Interviewer: The target is a competence protein from Bacillaceae, with this sequence: MKILENYKITTDTMALVEEYHQDYNSIIYDKNGTYYSKQTVRSLLNEACIERISTYDGRIKAVRQRFPYRKKTPLVICLQERICAFPTTSPDNYGCKWIFPYHLHMGTMKDGQLIASFKNGVQLTLSCSFYVFNRQRERTANCLNYFESNLSN

The starting minibinder is: MSKKEDLTNSEKKQFKEFMEGFPKEAVKELNKFIERAKEARSGTGDMTIEEALEEFERKVKKKSKGVPKNFVDDLMDDAEEFLED

The predicted pose of the binder on its target:
């Protein structure tokens, strides 16, 4: 198991999971493989925003100024590359996962638990309901569509 | 329960299983609430939305002993967000 220190979110990033381990702080599900990183999920997200001359907090605030998504607010990272993600629970909650919906295939309920399946066959167990999962997908799509249309105008 | 550093392997396993089990039970209760609320909105249910919410809150409070507050708060927020939709 190799441990990264400088992973950067790209169009290949599928999901980010916080892990409080002695050697790493996040698990990164990427189309090219599963990586373990010393970076926290918040720092991964914030650095991606900084690369676009913004911050995590700034992008969350922008979404909240246009949408009533006060909790579990989706993050729009890059409109041009269509990189955006939603949290499955409150970001402060143990077990919160950040999902990049471009890579999602489907969500399936199994024995009361939600399993997210990505297009490449990777599966994650989520601690949110099917309703919340689908609502988060819809919210993220709404954000992307809204901000993309404003760039065209 | 002992301090974290004094826990046996068995105790650590039990704590982990407990923390993994509550989200599953909580999601089941949230799904029941959502279905009851949908039925109430369509006029086909045997509960009002208020009755369904009270039952949901009662079940979650009963099942949440020892669960960190932020998990419970997040679950309640999900129910509130559904009602606001």
């Amino acid at each position: 198991m190799k441990i990264l220190e400088n992973y950067k979110i790209t169009t290949d990033t599928m999901a980010l999971v916080e892990e409080y381990h002695q050697d790493y702080n996040s698990i990164i599900y990427d189309k090219n493989g599963t990586y373990y990183s010393k970076q926290t999920v918040r720092s991964l997200l914030n650095e991606a925003c900084i690369e676009r001359i913004s911050t995590y907090d700034g992008r969350i605030k922008a979404v909240r100024q246009r949408f009533p998504y006060r909790k579990k607010t989706p993050l729009v990272i890059c409109l041009q590359e269509r990189i955006c993600a939603f949290p499955t629970t409150s970001p402060d909650n143990y077990g919160c996962k950040w999902i990049f919906p471009y890579h999602l295939h489907m969500g399936t309920m199994k024995d009361g638990q939600l399993i997210a399946s990505f297009k490449n066959g990777v599966q994650l167990t989520l601690s949110c309901s099917f309703y919340v999962f689908n609502r988060q997908r819809e919210r993220t799509a709404n954000c992307l569509n809204y901000f993309e249309s404003n760039l065209s105008n | 329960m002992s301090k974290k550093e004094d826990l046996t392997n068995s105790e650590k396993k039990q704590f982990k299983e407990f923390m993994e089990g509550f989200p599953k039970e909580a999601v089941k209760e949230l799904n029941k609430f959502i279905e009851r609320a949908k039925e109430a909105r369509s006029g086909t249910g045997d509960m009002t939305i208020e009755e369904a919410l009270e039952e949901f809150e009662r079940k979650v409070k009963k099942k949440s002993k020892g669960v960190p507050k932020n998990f419970v708060d997040d679950l309640m927020d999900d129910a509130e967000e559904f009602l606001e939709d």

Designer: Every structure and outcome here comes from computational prediction, with nothing measured.

Interviewer: The first step mutates the binder with V27I, N31V and D78E. On helix 1, V27 rests against the target's C128 and S129, and N31 grazes M109 and S129. On helix 3, D78 pairs with the target's K72 and touches V132.

Designer: It ranks worse, and the binder cannot be placed with confidence. Any of the three mutations could be responsible.

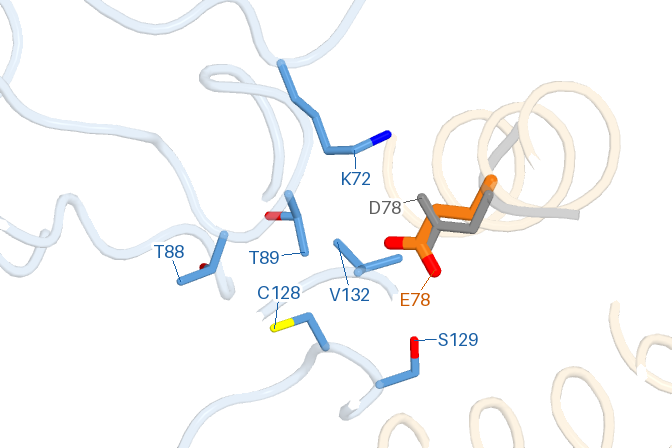
D78E near the target's K72 and V132, with the old side chain gray, the new one orange and target residues blue. Dashes in these pictures mark polar contacts in a single prediction; some don't hold up in repeat predictions, and the text doesn't count them.

Interviewer: What about K24E, D74V and D78P? K24 touches the target's Q113, D74 hydrogen-bonds to its S90 backbone, and D78 pairs with its K72.

Designer: A predicted loss, with no reliable pose. Two carboxylates disappear, and proline may disrupt helix 3.

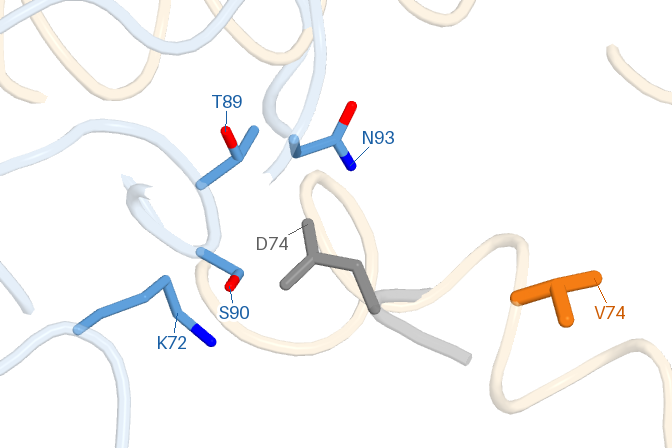
D74V laid onto the earlier pose, near the target's K72 and S90.

Interviewer: E20D shortens a helix 1 residue that has no consistent target contact.

Designer: The ranking holds level, so it is not kept. D20 finds no partner either, though the binder's K4 and N9 pick up contacts.

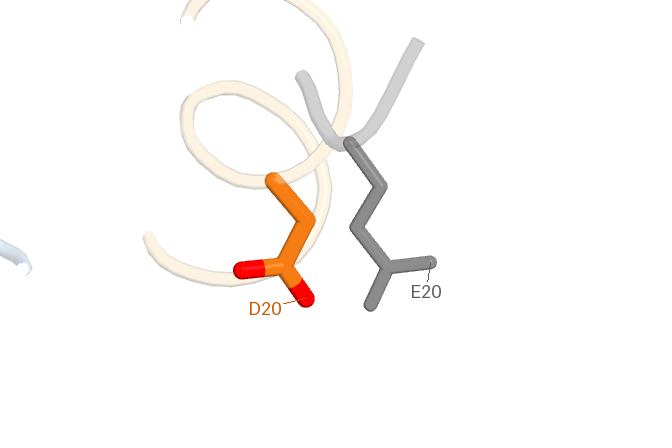
E20D, with no target residue close enough to draw.

Interviewer: And I34L with F71D? I34, on helix 1, lies against the target's Y131, and F71, on helix 3, against its N93.

Designer: The modelled interface deteriorates, leaving the placement uncertain. Exchanging a ring for a charge may be costly, but I34L changes too.

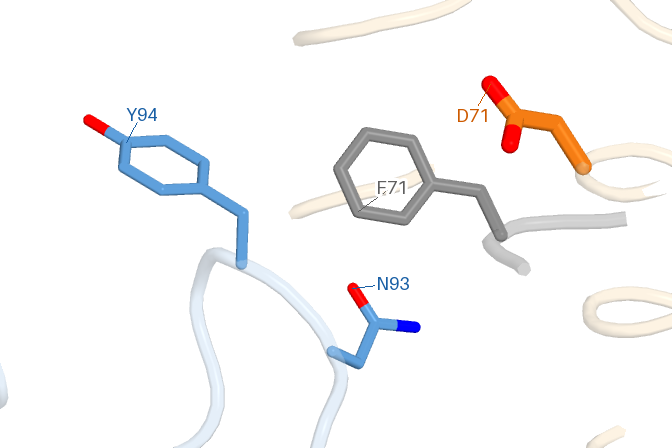
F71D laid onto the earlier pose, beside the target's N93 and Y94.

Interviewer: Next come I34V and D85K. I34 touches the target's Y131, and D85, at the binder's tail, hydrogen-bonds to it.

Designer: That ranks worse, without a dependable pose. Lysine cannot accept that hydrogen bond and may be repelled by the target's R135, though valine could also contribute.

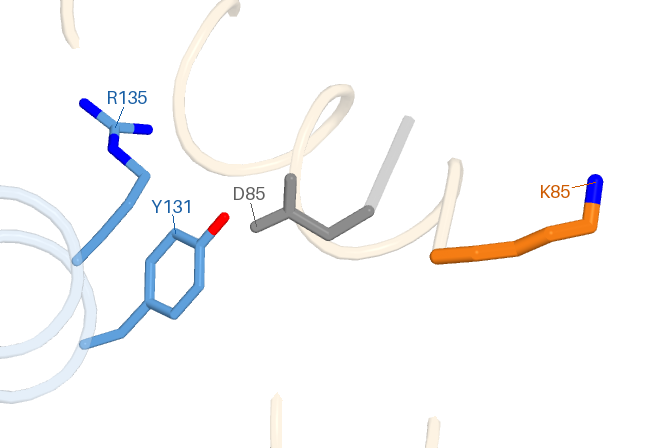
D85K near the target's Y131 and R135.

Interviewer: E81K alters a helix 3 residue that forms salt bridges with the target's R135 and R139.

Designer: It is a predicted loss, and no clear pose emerges. A positive charge facing two arginines probably turns attraction into repulsion.

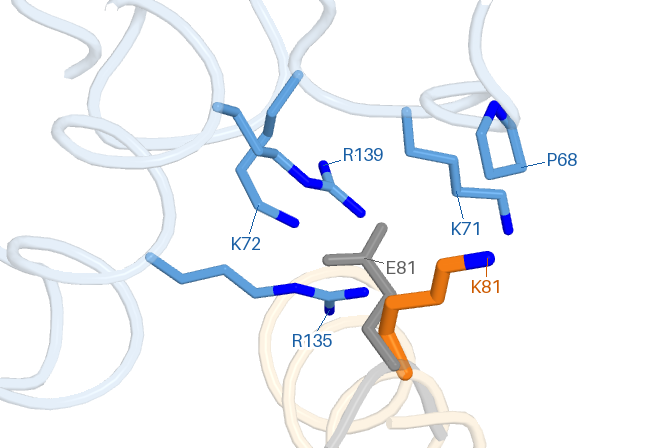
E81K laid onto the earlier pose, near the target's R135 and R139.

Interviewer: How about L30E, on helix 1, where leucine just brushes the target's S129?

Designer: The ranking hardly moves. E30 hydrogen-bonds to that serine, while the binder's E81 stops packing against the target's R135, so the effects may cancel. The starting design remains the current lead.

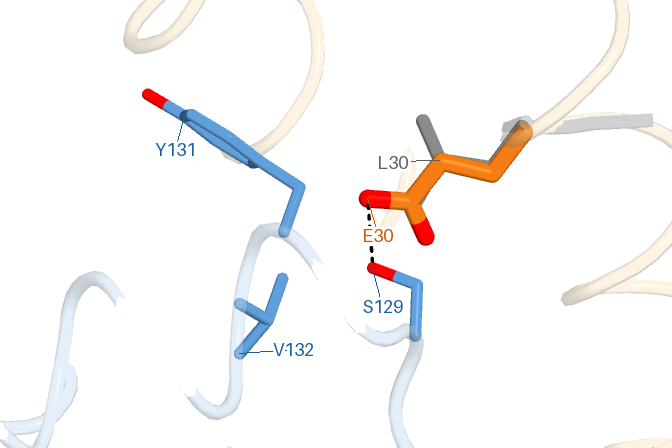
L30E beside the target's S129 and Y131.

Interviewer: Then D74K and F82M, both on helix 3. D74 bonds to the target's S90 backbone, and F82 leans on its Y131.

Designer: The pair ranks worse, with no trustworthy placement. Lysine near the target's K72 could be unfavorable, as could losing the aromatic contact.

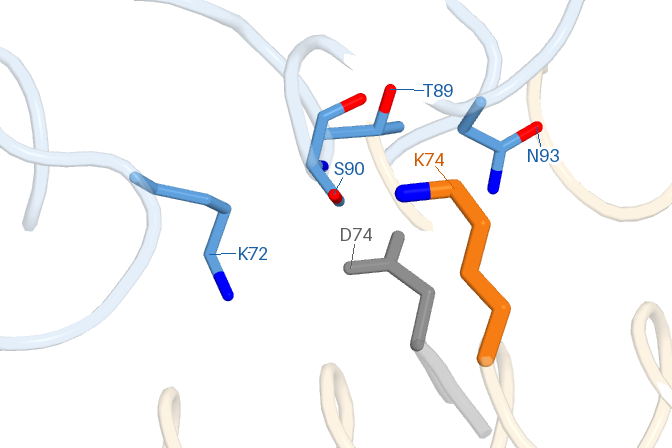
D74K laid onto the earlier pose, near the target's K72 and S90.

Interviewer: Now K24R, V27I and D85E. On the target, K24 meets Q113, V27 meets C128 and S129, and D85 bonds to Y131.

Designer: The modelled interface improves, making this the current lead. R24 skims the target's D111 and G112, and I27 touches S129. E85 keeps its bond and adds a salt bridge to the target's R135. Its longer reach may help, but the three share the credit.

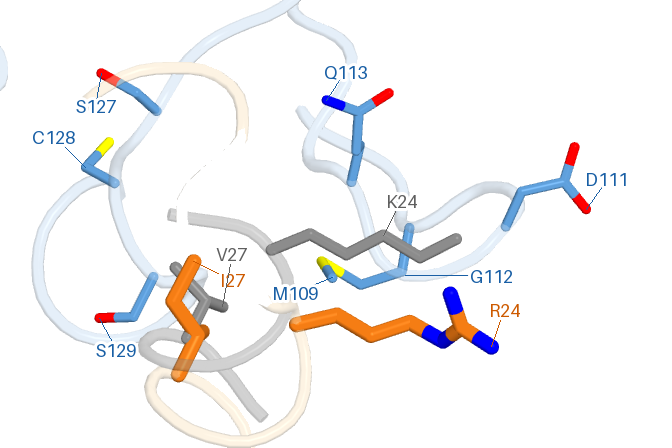
V27I and K24R near the target's G112, Q113, C128 and S129.

Interviewer: I34E puts a charge where isoleucine contacts the target's Y131.

Designer: A predicted gain, and it is carried forward. E34 hydrogen-bonds to the target's S129, and the binder's L30 and N31 settle against that serine as I27 leaves it. A hydrogen-bond acceptor seems to suit this spot better than hydrocarbon alone.

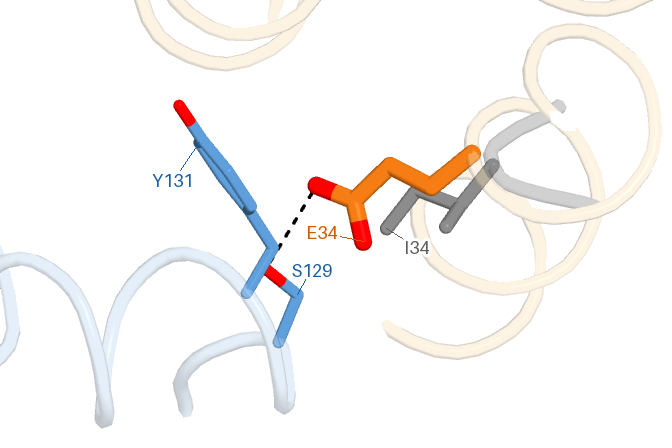
I34E near the target's S129 and Y131, with the old binder laid onto the new pose.

Interviewer: P23L replaces a helix 1 proline that makes no lasting contact.

Designer: It ranks better and becomes the current lead. L23 packs against the target's Y94, which the binder's K16 and E20 now reach too, although D74 loses its bond to the target's S90. Leucine probably supplies nonpolar surface for the ring, and it may steady the helix.

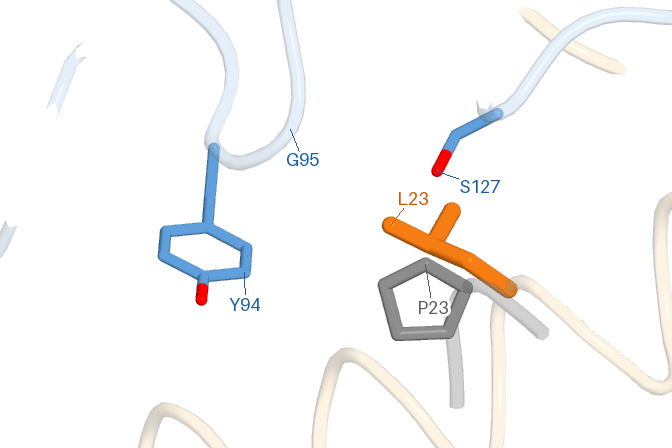
P23L near the target's Y94 and S127.

Interviewer: What of L23E, R24K and I27V? In the current lead, L23 touches the target's Y94, R24 its Q113, and I27 its S127 and C128.

Designer: The modelled interface deteriorates. E23 touches the target's S127 instead of Y94, K24 keeps Q113, and V27 retains only C128. Thinner hydrophobic packing is a plausible cause.

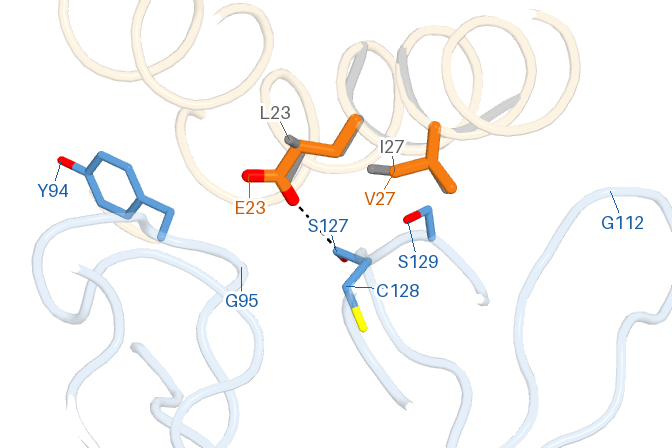
I27V and L23E near the target's Y94, S127 and C128.

Interviewer: Consider M19F and N31F, both on helix 1. M19 lies on the target's Y94, while N31 touches its M109 and S129 and bonds to the F130 backbone.

Designer: That ranks far worse, and the pose shifts. F19 still meets the target's Y94, but F31 has no stable contact, and the binder's E34 loses its hydrogen bond. A bulky ring at 31 probably cannot replace the small amide, although M19F is not tested separately.

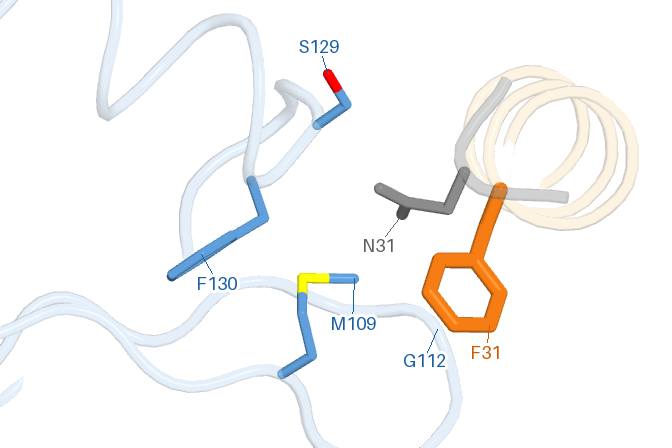
N31F near the target's M109, S129 and F130.

Interviewer: N9D changes a helix 1 residue that touches and hydrogen-bonds to the target's Q22.

Designer: There is essentially no predicted change. D9 stays in contact without the bond, which suggests that bond matters little. The current lead keeps N9.

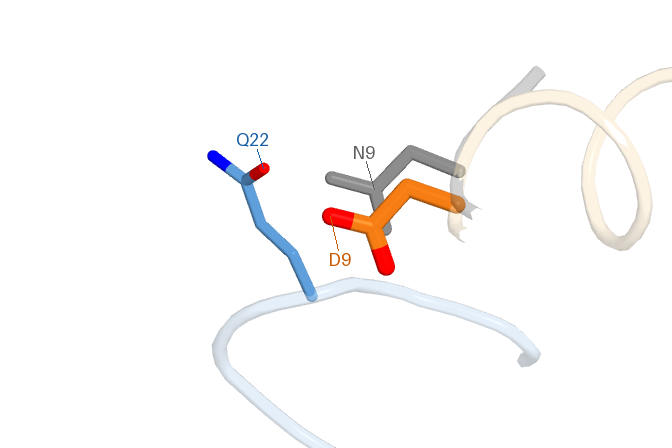
N9D beside the target's Q22.

Interviewer: Take K16A, E34I and D78Y. On the target, K16 pairs with E19 and touches Y94, E34 engages S129 and Y131, and D78 pairs with K72 and touches V132.

Designer: A large predicted loss, with no credible pose. Removing two salt bridges and a hydrogen bond together is the likely reason.

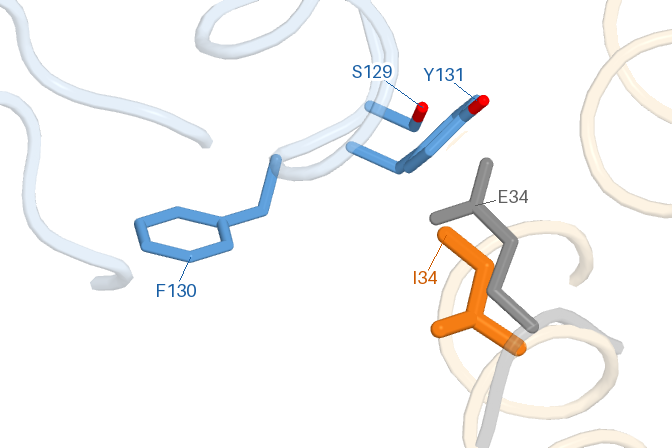
E34I laid onto the earlier pose, near the target's S129 and Y131.

Interviewer: And F15Y with E34Q? F15, on helix 1, contacts the target's Y20 and Y94, and E34 bonds to its S129 and touches Y131.

Designer: This ranks worse. Y15 keeps both contacts, while Q34 holds the target's Y131 but loses S129. That points to the carboxylate mattering, though the added hydroxyl at 15 could play a part.

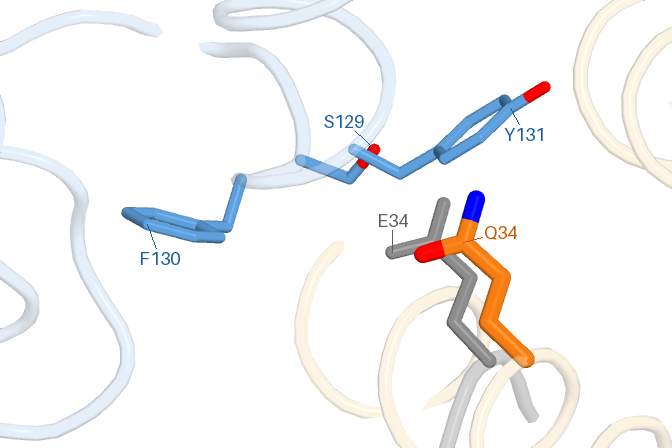
E34Q near the target's S129 and Y131.

Interviewer: Now F71N and E85D. F71 rests on the target's N93 and Y94, and E85 at this point only packs against its Y131.

Designer: The modelled interface improves, and both mutations enter the current lead. N71 hydrogen-bonds to the target's Y94 backbone, and D85 to Y131. The binder's D74 also regains the target's S90 and pairs with K72. The smaller side chains may let helix 3 seat better, but their effects cannot be separated.

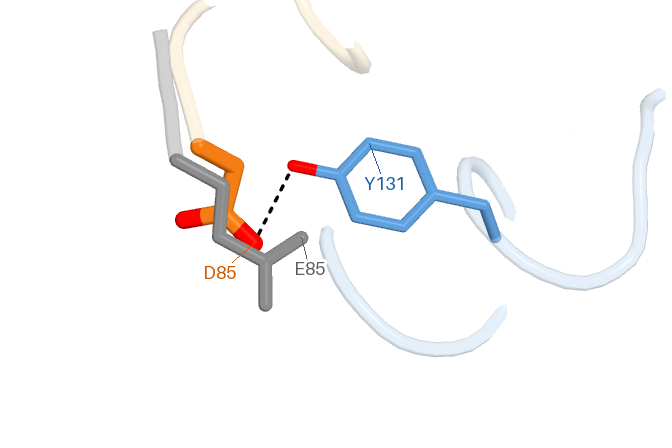
E85D beside the target's Y131.

Interviewer: What about F15K, K28Q and D74E? F15 touches the target's Y94, K28 on helix 1 touches its G112, and D74 engages its K72 and S90.

Designer: The ranking is about even, so they are not adopted. K15 loses contact, Q28 bonds to the target's D111 backbone, and E74 keeps its partners while adding the target's T89 and N93. Gains may offset the lost ring.

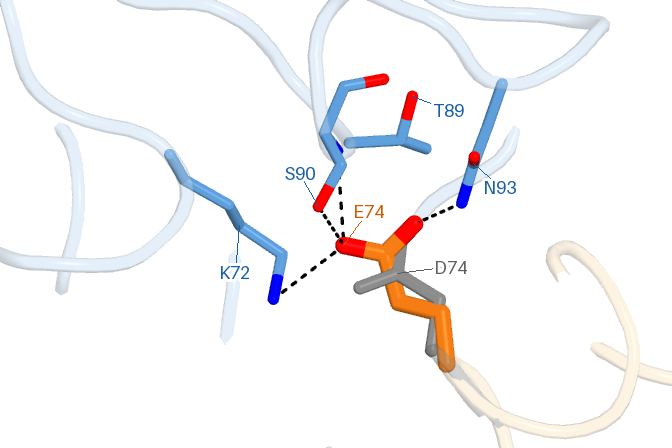
D74E among the target's K72, T89, S90 and N93.

Interviewer: Which design is best overall?

Designer: The one carrying P23L, K24R, V27I, I34E and F71N, with position 85 back at aspartate. It ranks far better than the start, and its predicted interface is confident: MSKKEDLTNSEKKQFKEFMEGFLREAIKELNKFEERAKEARSGTGDMTIEEALEEFERKVKKKSKGVPKNNVDDLMDDAEEFLED

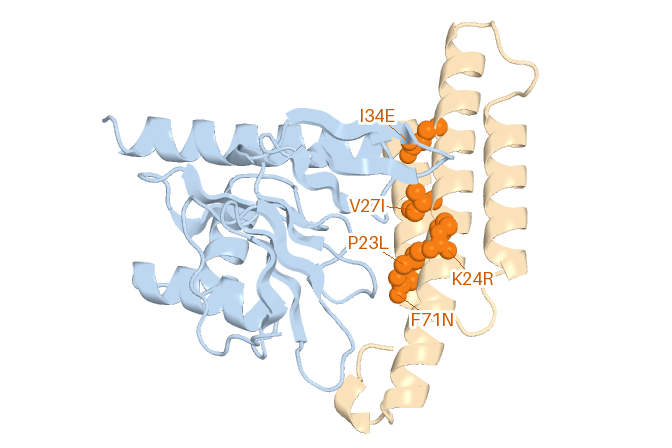
The final complex, with the target pale blue, the binder pale orange and side chains that differ from the start as orange spheres.

Interviewer: So what does this target want from a binder?

Designer: On helix 1, the predictions favor nonpolar side chains, with F15, M19 and L23 around the target's Y94 and I27 against its S127 and C128. Further along they favor polar ones: a small amide at 31 for the target's G112 and F130 backbone, and glutamate at 34 for its S129 and Y131. Single mutations support L23 and E34 most directly.

On helix 3, they favor acids at 74, 77, 78 and 81, facing the target's K71, K72 and R135. N71 bonds to the target's Y94 backbone, while F82 and an acid at 85 hold its Y131.

The clearest thing to avoid is a positive charge at 81. Lysine at 74 or 85, a bulky ring at 31 and losing the acid at 78 also look unfavorable, though that evidence comes from combined mutations.